# Mutating a nanobody against beta-microseminoprotein

The surface this nanobody covers on beta-microseminoprotein is made of short beta strands and their neighbouring loops, with cysteines, a glutamate and, near the end of the chain, a tryptophan and a leucine. Every structure and every effect on binding described here comes from computation, not from an experiment.

Target sequence: MKSLLGTLVVLATFVTLCNSQCYLIPNKNVALNECQDLDGVSHPLNSVWKTKDCKECTCGQDAISCCNTAAIPVDYDTDKCQKIFNTETCTFTVVEKKDPGKTCAVTGWVL

Starting nanobody: QVQLVESGGGLVQAGGSLRLSCAASGSTFSIRFMGWYRQAPGKQRDFLAVINRLGGATYADSVKGRFTISRDNAKNTAYLQMNSLKVEDTAVYYCAANLFGNPATYYWGQGTQVTVSS

Predicted complex (target, then binder):
Amino acid sequence: MKSLLGTLVVLATFVTLCNSQCYLIPNKNVALNECQDLDGVSHPLNSVWKTKDCKECTCGQDAISCCNTAAIPVDYDTDKCQKIFNTETCTFTVVEKKDPGKTCAVTGWVL
Amino acid sequence: QVQLVESGGGLVQAGGSLRLSCAASGSTFSIRFMGWYRQAPGKQRDFLAVINRLGGATYADSVKGRFTISRDNAKNTAYLQMNSLKVEDTAVYYCAANLFGNPATYYWGQGTQVTVSS
């Protein structure tokens, strides 16, 4: 089956999920100058925090905005190289399949 | 809603260093990534580095180890420290940013020229 990119092109004609790096959670606590996240934790207006799944969230007046923290590599030699996600740093690296200690050139990233 | 102004470009000998700055103004609280790109004459604009508000950085392989991106959120300014410069680094360097809530929209500076002489 084609990569996720091929599938997302078809889905993008009906939904806008393929290019979204961010999602919104409506703010129920506007009057309190704070946001309550989905786990029930309160965050001050204009604060920024990192989630366990490597999102970066901010409390805005109307909504929490959560975005991916990692640039996604999209233009590299997929035959010889693979992307690896590091959960400690929340970053992708692209390395050789035969020797993961060696990095590969990446000429395109999605933010 | 955001303006970006680059500074710090100029003429430098190969092997030398420069530090570029990108000052953001306007609705700067919403800035998500700040980054650096470059464009040599007749070529496409190349990605160099980006940094998020929490300090996570990603680099193009062509500059990894030589260039360092950093960010001062209080000043809404990103920096690119460029060491061990090569003639091939000659280009116009552009600052870029995107925002929370609308990450598909990129804001660009006017660019600053970096020329590396042999």
């Amino acid at each position: 089956m084609k990569s996720l990119l091929g599938t997302l092109v078809v889905l993008a004609t009906f939904v806008t999920l393929c290019n979204s790096q961010c999602y919104l959670i409506p703010n129920k606590n506007v009057a309190l100058n704070e946001c309550q996240d989905l786990d029930g934790v309160s965050h001050p207006l204009n604060s920024v925090w990192k989630t366990k799944d490597c999102k970066e969230c901010t409390c805005g007046q109307d909504a929490i905005s959560c975005c991916n923290t990692a640039a996604i590599p999209v233009d590299y030699d997929t035959d010889k190289c693979q992307k690896i996600f590091n959960t400690e740093t929340c970053t992708f690296t692209v390395v050789e399949k035969k020797d993961p200690g060696k990095t590969c050139a990446v000429t395109g990233w999605v933010l | 809603q955001v303006q970006l102004v680059e500074s710090g470009g100029g003429l430098v000998q190969a092997g030398g260093s420069l530090r570029l700055s990108c000052a953001a103004s306007g609705s700067t609280f919403s800035i998500r990534f700040m980054g650096w790109y470059r464009q040599a004459p007749g070529k496409q604009r190349d990605f160099l580095a980006v940094i998020n508000r929490l300090g996570g950085a990603t680099y193009a392989d062509s500059v990894k180890g030589r260039f360092t991106i950093s960010r001062d959120n209080a000043k809404n300014t990103a920096y690119l420290q460029m060491n061990s410069l090569k003639v091939e680094d000659t280009a116009v360097y552009y600052c870029a940013a995107n925002l929370f809530g609308n990450p598909a929209t990129y804001y660009w500076g006017q660019g600053t020229q970096v020329t590396v002489s042999s």

Residues are numbered sequentially along each chain, not by an antibody scheme. The nanobody uses all three of its binding loops: Arg32 and Phe33 in CDR1, several residues from Val50 to Thr58 in CDR2, and Phe100, Gly101, Pro103 and Tyr106 in CDR3. Its framework residue Phe47 also rests on the target's Trp109.

Each mutant is built on and compared with the template, meaning the best design so far. All mutations are in the nanobody.

## Asn52 to Ile

What happens when Asn52 in CDR2 becomes Ile? The mutant is predicted to bind worse. Asn52 hydrogen-bonds to the backbone of the target's Thr69, which a hydrocarbon side chain cannot do. That loss may matter in this template, but the mutant has no reliable modelled pose to confirm it.

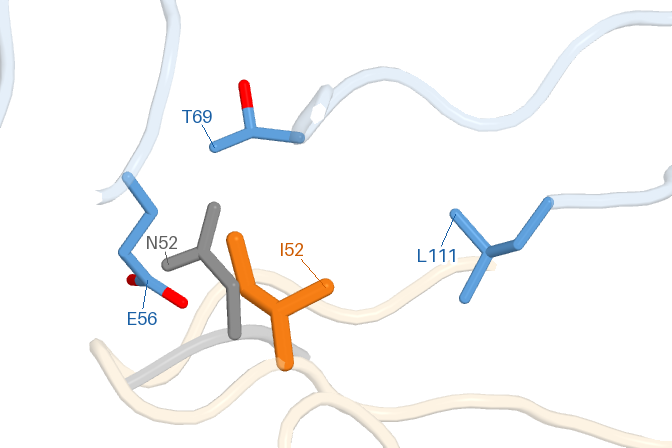
Asn52 to Ile near the target's Glu56, Thr69 and Leu111, with the old side chain gray, the new one orange and target residues blue. Each close-up shows one of several predicted models, with close polar atoms joined by dashes; the discussion ignores those that don't recur across predictions.

## Arg32 to Phe, Pro103 to Met

How does the nanobody fare with Phe at 32 and Met at 103? The modelled interaction gets weaker. Arg32 lies against the target's Cys22 and Cys67 and hydrogen-bonds to the backbone of Asn68, while Pro103 also touches Cys22. Phe cannot donate that bond, and Met lacks proline's rigidity. With the new pose uncertain, either could be responsible.

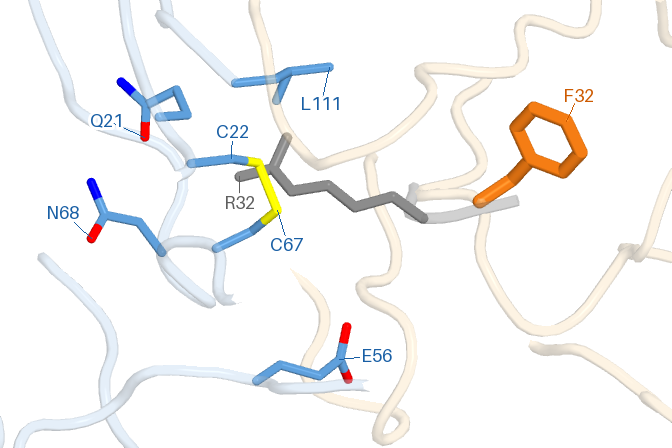
Arg32 to Phe, laid onto the template's pose, near the target's Cys22, Cys67 and Asn68.

## Phe33 to Tyr, Ala57 to Pro, Gly101 to Asn

What follows from one mutation in each loop? Computed binding goes down. In the template, Phe33 sits against the target's Thr69, Ala70 and Leu111, Ala57 grazes Thr91, and Gly101's backbone bonds to Ser65. The mutations add a hydroxyl, a backbone constraint and an amide, but no trustworthy pose emerges to separate their effects.

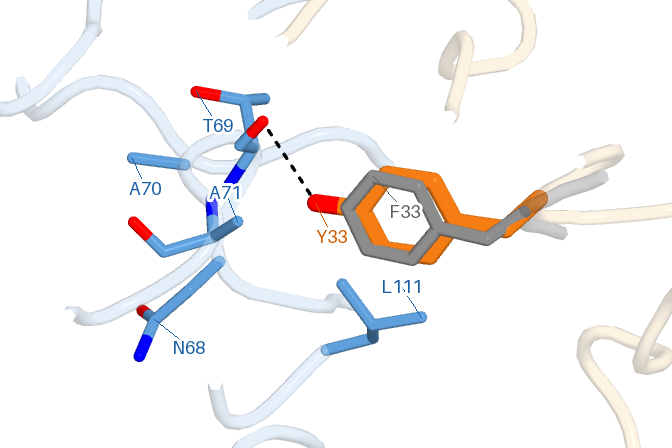
Phe33 to Tyr near the target's Thr69, Ala70 and Leu111.

## Phe33 to Asn, Thr58 to Trp, Pro103 to Leu

What if position 33 shrinks while 58 and 103 grow? The modelled interface deteriorates. Asn gives up the ring that covers the target's Leu111, Trp puts bulk where a small Thr meets the target's Trp109, and Leu replaces the proline on Cys22. Lost packing and crowding are both plausible, though the mutant cannot be placed with confidence.

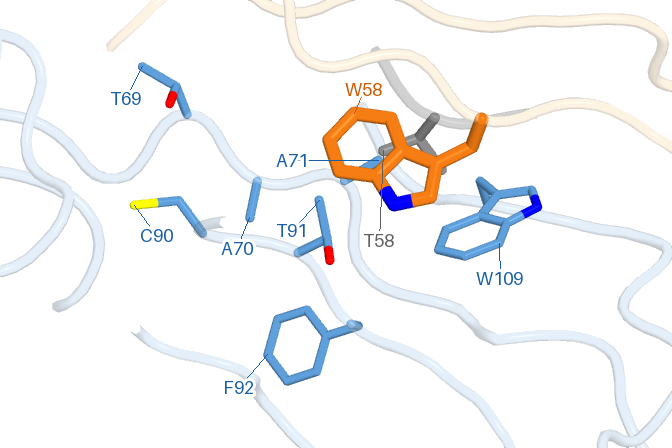
Thr58 to Trp near the target's Ala71, Thr91 and Trp109.

## Leu54 to Lys, Thr58 to Tyr

How do a charge and a ring play out in CDR2? This pair is predicted to bind worse. Leu54 leans on the target's Lys50, so Lys could bring like charges together, while Tyr may be too large beside the target's Trp109. Both ideas are inferences from the template, since the mutant's position is unresolved.

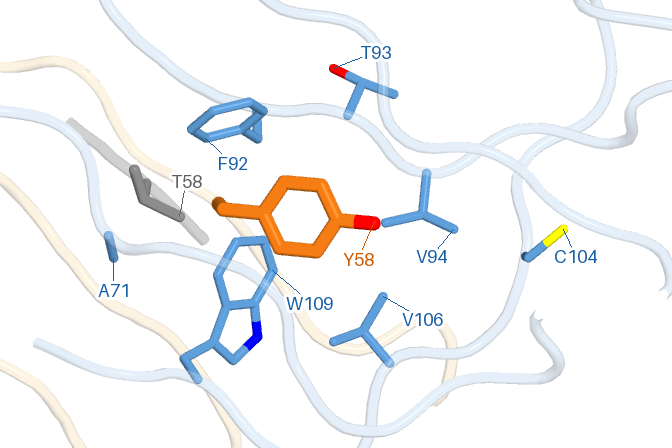
Thr58 to Tyr near the target's Ala71, Val106 and Trp109.

## Phe29 to Met, Arg32 to Leu

What do Met and Leu do in CDR1? Computed binding falls. Phe29 only brushes the target's Asn46, whereas Arg32 supplies both packing and a bond to Asn68 that Leu cannot make. Position 32 is the likelier cause, although no dependable pose supports this.

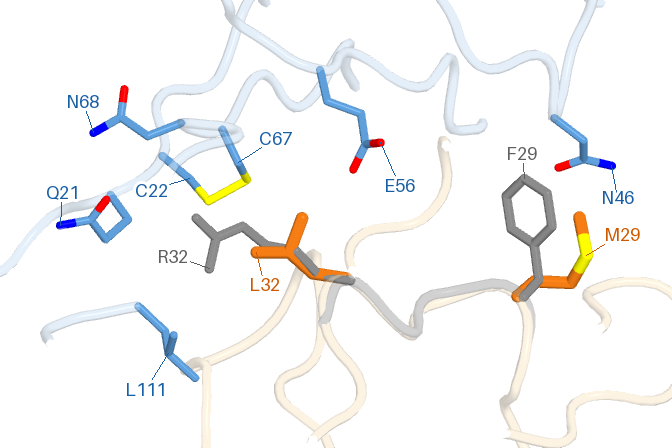
Arg32 to Leu and Phe29 to Met, laid onto the template's pose, near the target's Cys22, Asn46, Cys67 and Asn68.

## Phe29 to Ile, Arg32 to Ser, Asn52 to Gln

What comes of this trio across CDR1 and CDR2? The modelled interaction weakens. Ser is probably too short to reach the target's Asn68 as Arg does, and Gln carries the amide one carbon further out than the Asn that bonds to Thr69. Position 29 has little contact to lose. The new arrangement is uncertain.

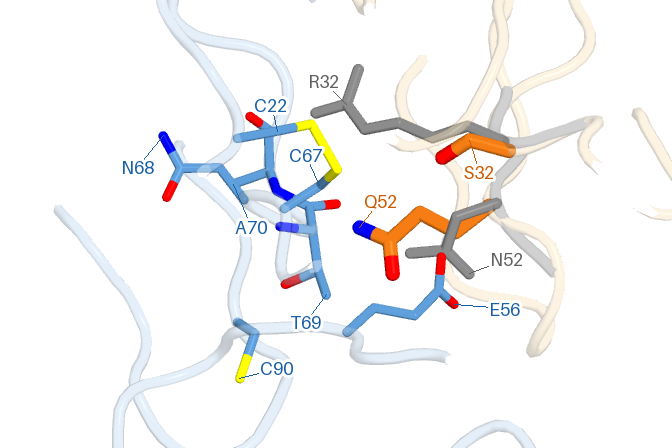
Asn52 to Gln and Arg32 to Ser, laid onto the template's pose, near the target's Cys67, Asn68 and Thr69.

## Val50 to Ile

What difference does one extra carbon make at position 50? The mutant is predicted to bind worse. Val50 packs against the target's Leu111, and Ile keeps the same nonpolar, branched character. Space may be tight here, but without a credible pose the contacts do not explain the result.

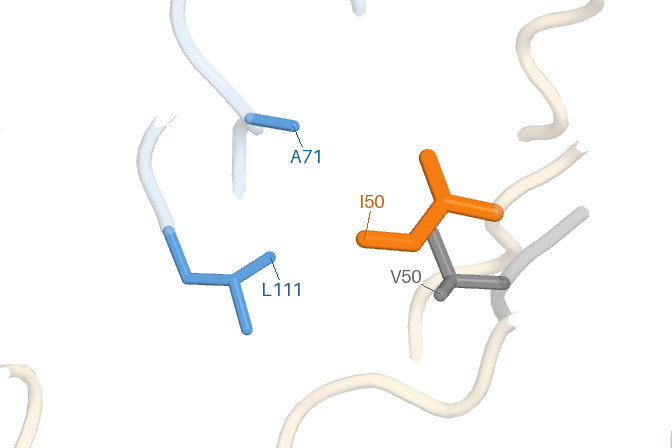
Val50 to Ile near the target's Ala71 and Leu111.

## Val50 to Asp, Asn52 to His

How does CDR2 respond to Asp and His? The modelled interface deteriorates. Asp would set a charge against the target's nonpolar Leu111 side chain, and His changes the shape of the group that bonds to Thr69. Either might unsettle the loop, and the mutant finds no convincing placement.

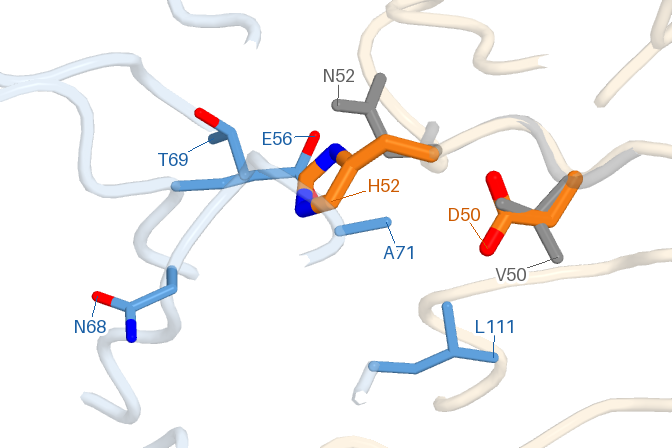
Asn52 to His and Val50 to Asp, laid onto the template's pose, near the target's Thr69 and Leu111.

## Asn52 to Thr, Leu54 to Lys

What happens with Thr at 52 alongside Lys at 54? Computed binding goes down. Thr may not reach the backbone of the target's Thr69, and Lys again risks repulsion from the target's Lys50. The pose is unreliable, and neither mutant carrying Lys54 tests it alone.

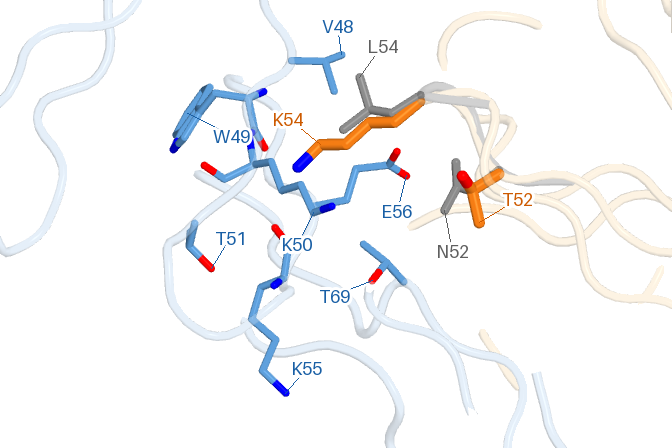
Asn52 to Thr and Leu54 to Lys, laid onto the template's pose, near the target's Lys50, Glu56 and Thr69.

## Phe100 to Tyr, Pro103 to Ser

What do two hydroxyls do in CDR3? The modelled interaction gets weaker. Phe100 lies across the target's Glu56, Thr58 and Cys67, with Pro103 on Cys22. A buried hydroxyl without a partner is costly, and losing proline may loosen the loop, but no firm pose distinguishes these possibilities. The starting design remains the template.

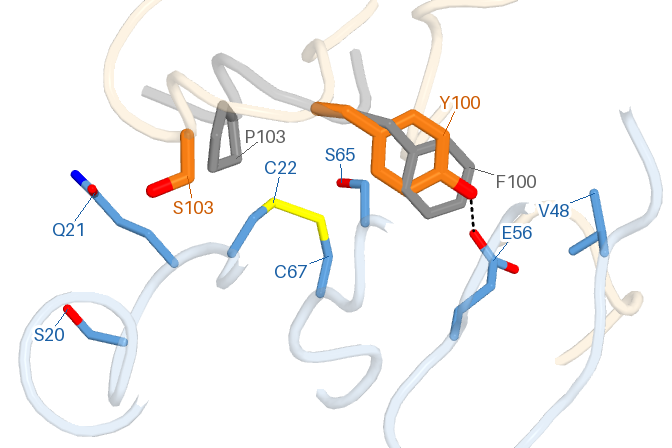
Phe100 to Tyr and Pro103 to Ser near the target's Cys22, Glu56 and Cys67.

## Phe29 to Val, Arg53 to Tyr, Gly101 to Leu

How does the nanobody fare with Val, Tyr and Leu, one per loop? It is predicted to bind far better, and this mutant becomes the template.

Where Arg53 lay against the target's Glu56, Tyr53 packs on Val48 and bonds to Glu56 through the backbone. Leu101 loses glycine's backbone bond to the target's Ser65 but gains packing on the target's Thr58 and Gly60. The unchanged Phe100 now bonds to Ser65 through the backbone and reaches Val48 too, while Val29 makes no lasting contact. Broader nonpolar packing probably helps, though no single mutation can take the credit.

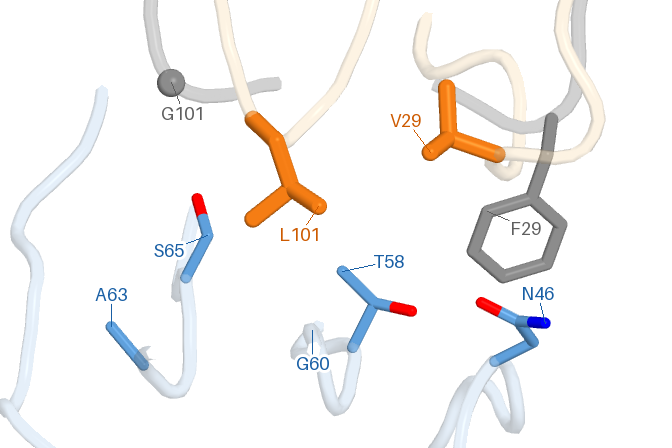
Gly101 to Leu and Phe29 to Val near the target's Asn46, Thr58, Gly60 and Ser65.

## Tyr53 to Ser, Pro103 to Gln, Tyr106 to Ile

What follows when Ser, Gln and Ile replace these three rings? The modelled interface deteriorates sharply. In the template, the rings rest on the target's Val48, Cys22 and Leu111, respectively. Disturbing three separate patches together may explain the size of the drop, and the mutant has no dependable pose.

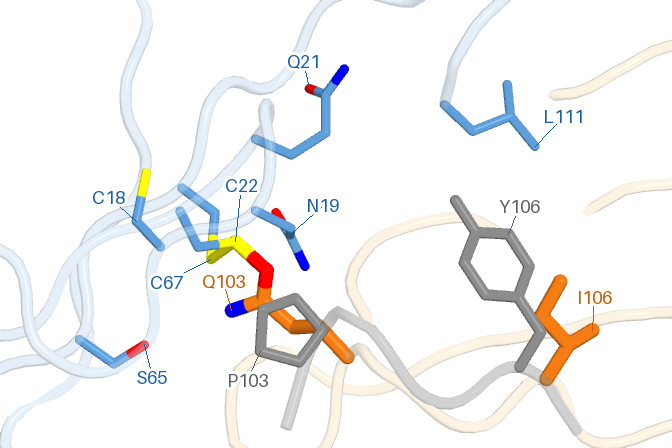
Pro103 to Gln and Tyr106 to Ile near the target's Asn19, Cys22 and Leu111.

## Thr58 to Ile

What does Ile do in place of the nanobody's Thr58? Computed binding goes down steeply. Thr packs on the target's Trp109, and Ile is similarly branched but larger and has no hydroxyl. Together with the Trp and Tyr mutants, this suggests limited room, although the uncertain pose leaves the cause open.

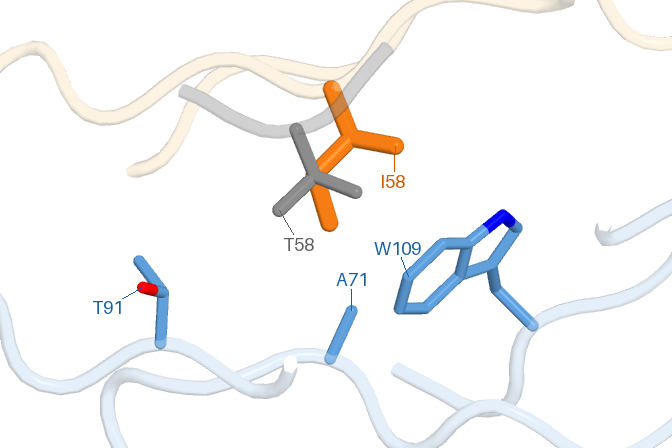
Thr58 to Ile near the target's Ala71, Thr91 and Trp109.

## Asn52 to Ile

What does Ile at 52 do in the current template? The modelled interaction gets stronger, and the mutation is carried forward. Here Asn52 already packs on the target's Glu56 besides bonding to Thr69. Ile gives up the bond and packs on both. Elsewhere, Phe33 loses its packing on the target's Ala70, and Tyr106 its packing on Leu111.

The same mutation lowered computed binding in the starting design. The three mutations adopted since then may seat the loops so that packing can stand in for the hydrogen bond.

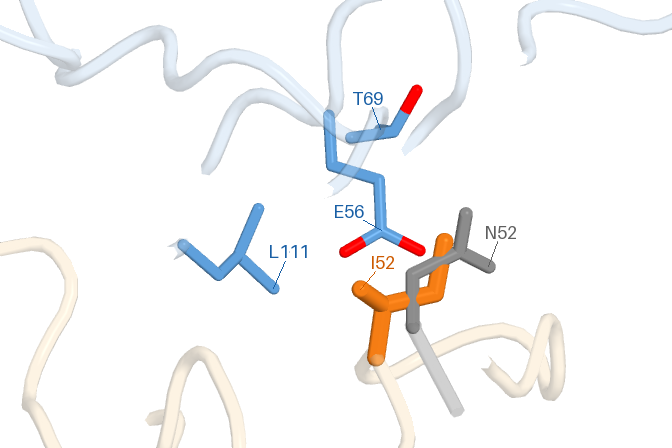
Asn52 to Ile near the target's Glu56, Thr69 and Leu111.

## Arg32 to Tyr

How does Tyr compare with Arg at position 32? The mutant is predicted to bind far worse, with no reliable pose. Arg combines a long, flexible stem on the target's Cys22 and Cys67 with a bond to the backbone of Asn68, which a rigid ring probably cannot reproduce. This lone mutation points to Arg32 more directly than the earlier combinations do.

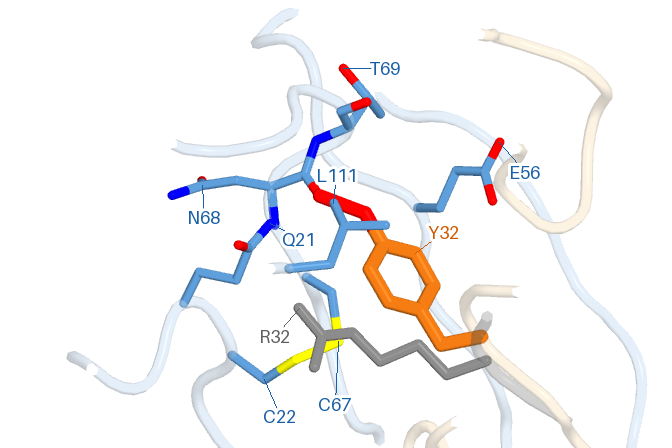
Arg32 to Tyr near the target's Cys22, Cys67 and Asn68.

## Val29 to Phe, Ser30 to Thr

What if Phe returns at 29 and its neighbour becomes Thr? The modelled interface improves, and this mutant takes over as template. Ser30 hydrogen-bonds to the target's Thr58 and to the backbone of Asn46, whereas Thr30 only skims those residues and Val48. Val29 grazes Asn46, and Phe29 has no persistent contact. The contacts do not explain the gain, which might instead reflect the shape of CDR1.

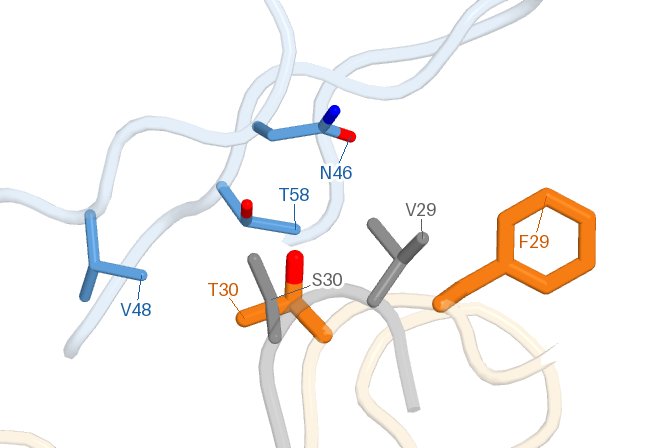
Ser30 to Thr and Val29 to Phe near the target's Asn46, Val48 and Thr58.

## Tyr53 to Arg, Tyr59 to Asp

What happens when two CDR2 tyrosines become charged residues? Computed binding goes down, so the template stays. Arg53 keeps the packing on the target's Val48 and the backbone bond to Glu56, and position 59 barely reaches Trp109 either way. These unchanged contacts offer no explanation, and either mutation could be the cause.

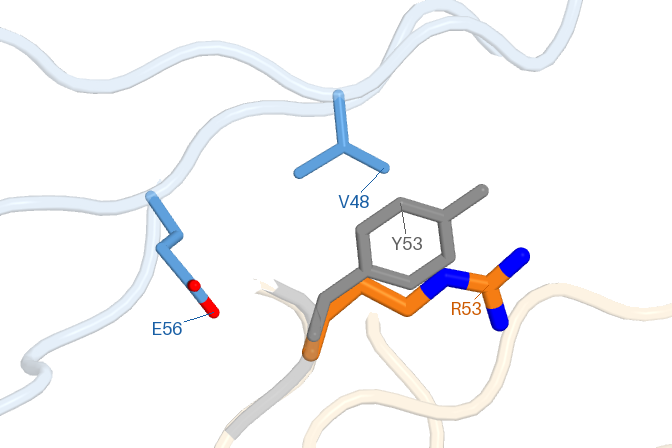
Tyr53 to Arg near the target's Val48 and Glu56.

## The resulting design

The best design overall carries Ser30 to Thr, Asn52 to Ile, Arg53 to Tyr and Gly101 to Leu. It is predicted to bind far better than the start, and its interface is modelled with confidence.

Final nanobody: QVQLVESGGGLVQAGGSLRLSCAASGSTFTIRFMGWYRQAPGKQRDFLAVIIYLGGATYADSVKGRFTISRDNAKNTAYLQMNSLKVEDTAVYYCAANLFLNPATYYWGQGTQVTVSS

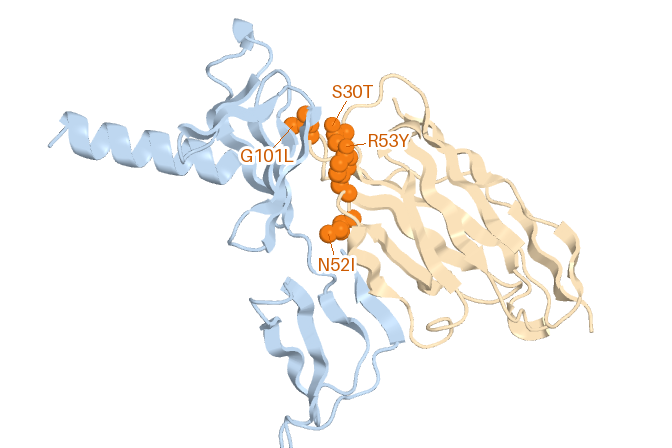
The final complex, with the target pale blue, the nanobody pale orange and side chains that differ from the start as orange spheres.

## What this target wants from a binder

The predictions favor nonpolar packing across the target's strands, secured by hydrogen bonds that involve the backbone. The nanobody's Arg32 covers the target's Cys22 and Cys67 and bonds to Asn68. Its Phe100 spans the target's Val48, Glu56, Thr58 and Cys67, flanked by Leu101 on Ser65 and Pro103 on Asn19 and Cys22.

In CDR2, the favored side chains are Ile52 on the target's Glu56 and Thr69, Tyr53 on Val48, and Leu54 on Lys50 and Glu56. Ile52 helps only in the template that already has Tyr53 and Leu101. Toward the end of the target chain, the nanobody's Phe47 and small Thr58 meet Trp109, Phe33 covers Leu111, and Asp61 and Tyr106 bond to the backbones of Val106 and Leu111.

The predictions argue most clearly against replacing Arg32 or enlarging the nanobody's Thr58, and also against Ile at 50. Lys at 54 and replacements of Phe33, Phe100 or Pro103 look unfavorable too, though they appear only alongside other mutations.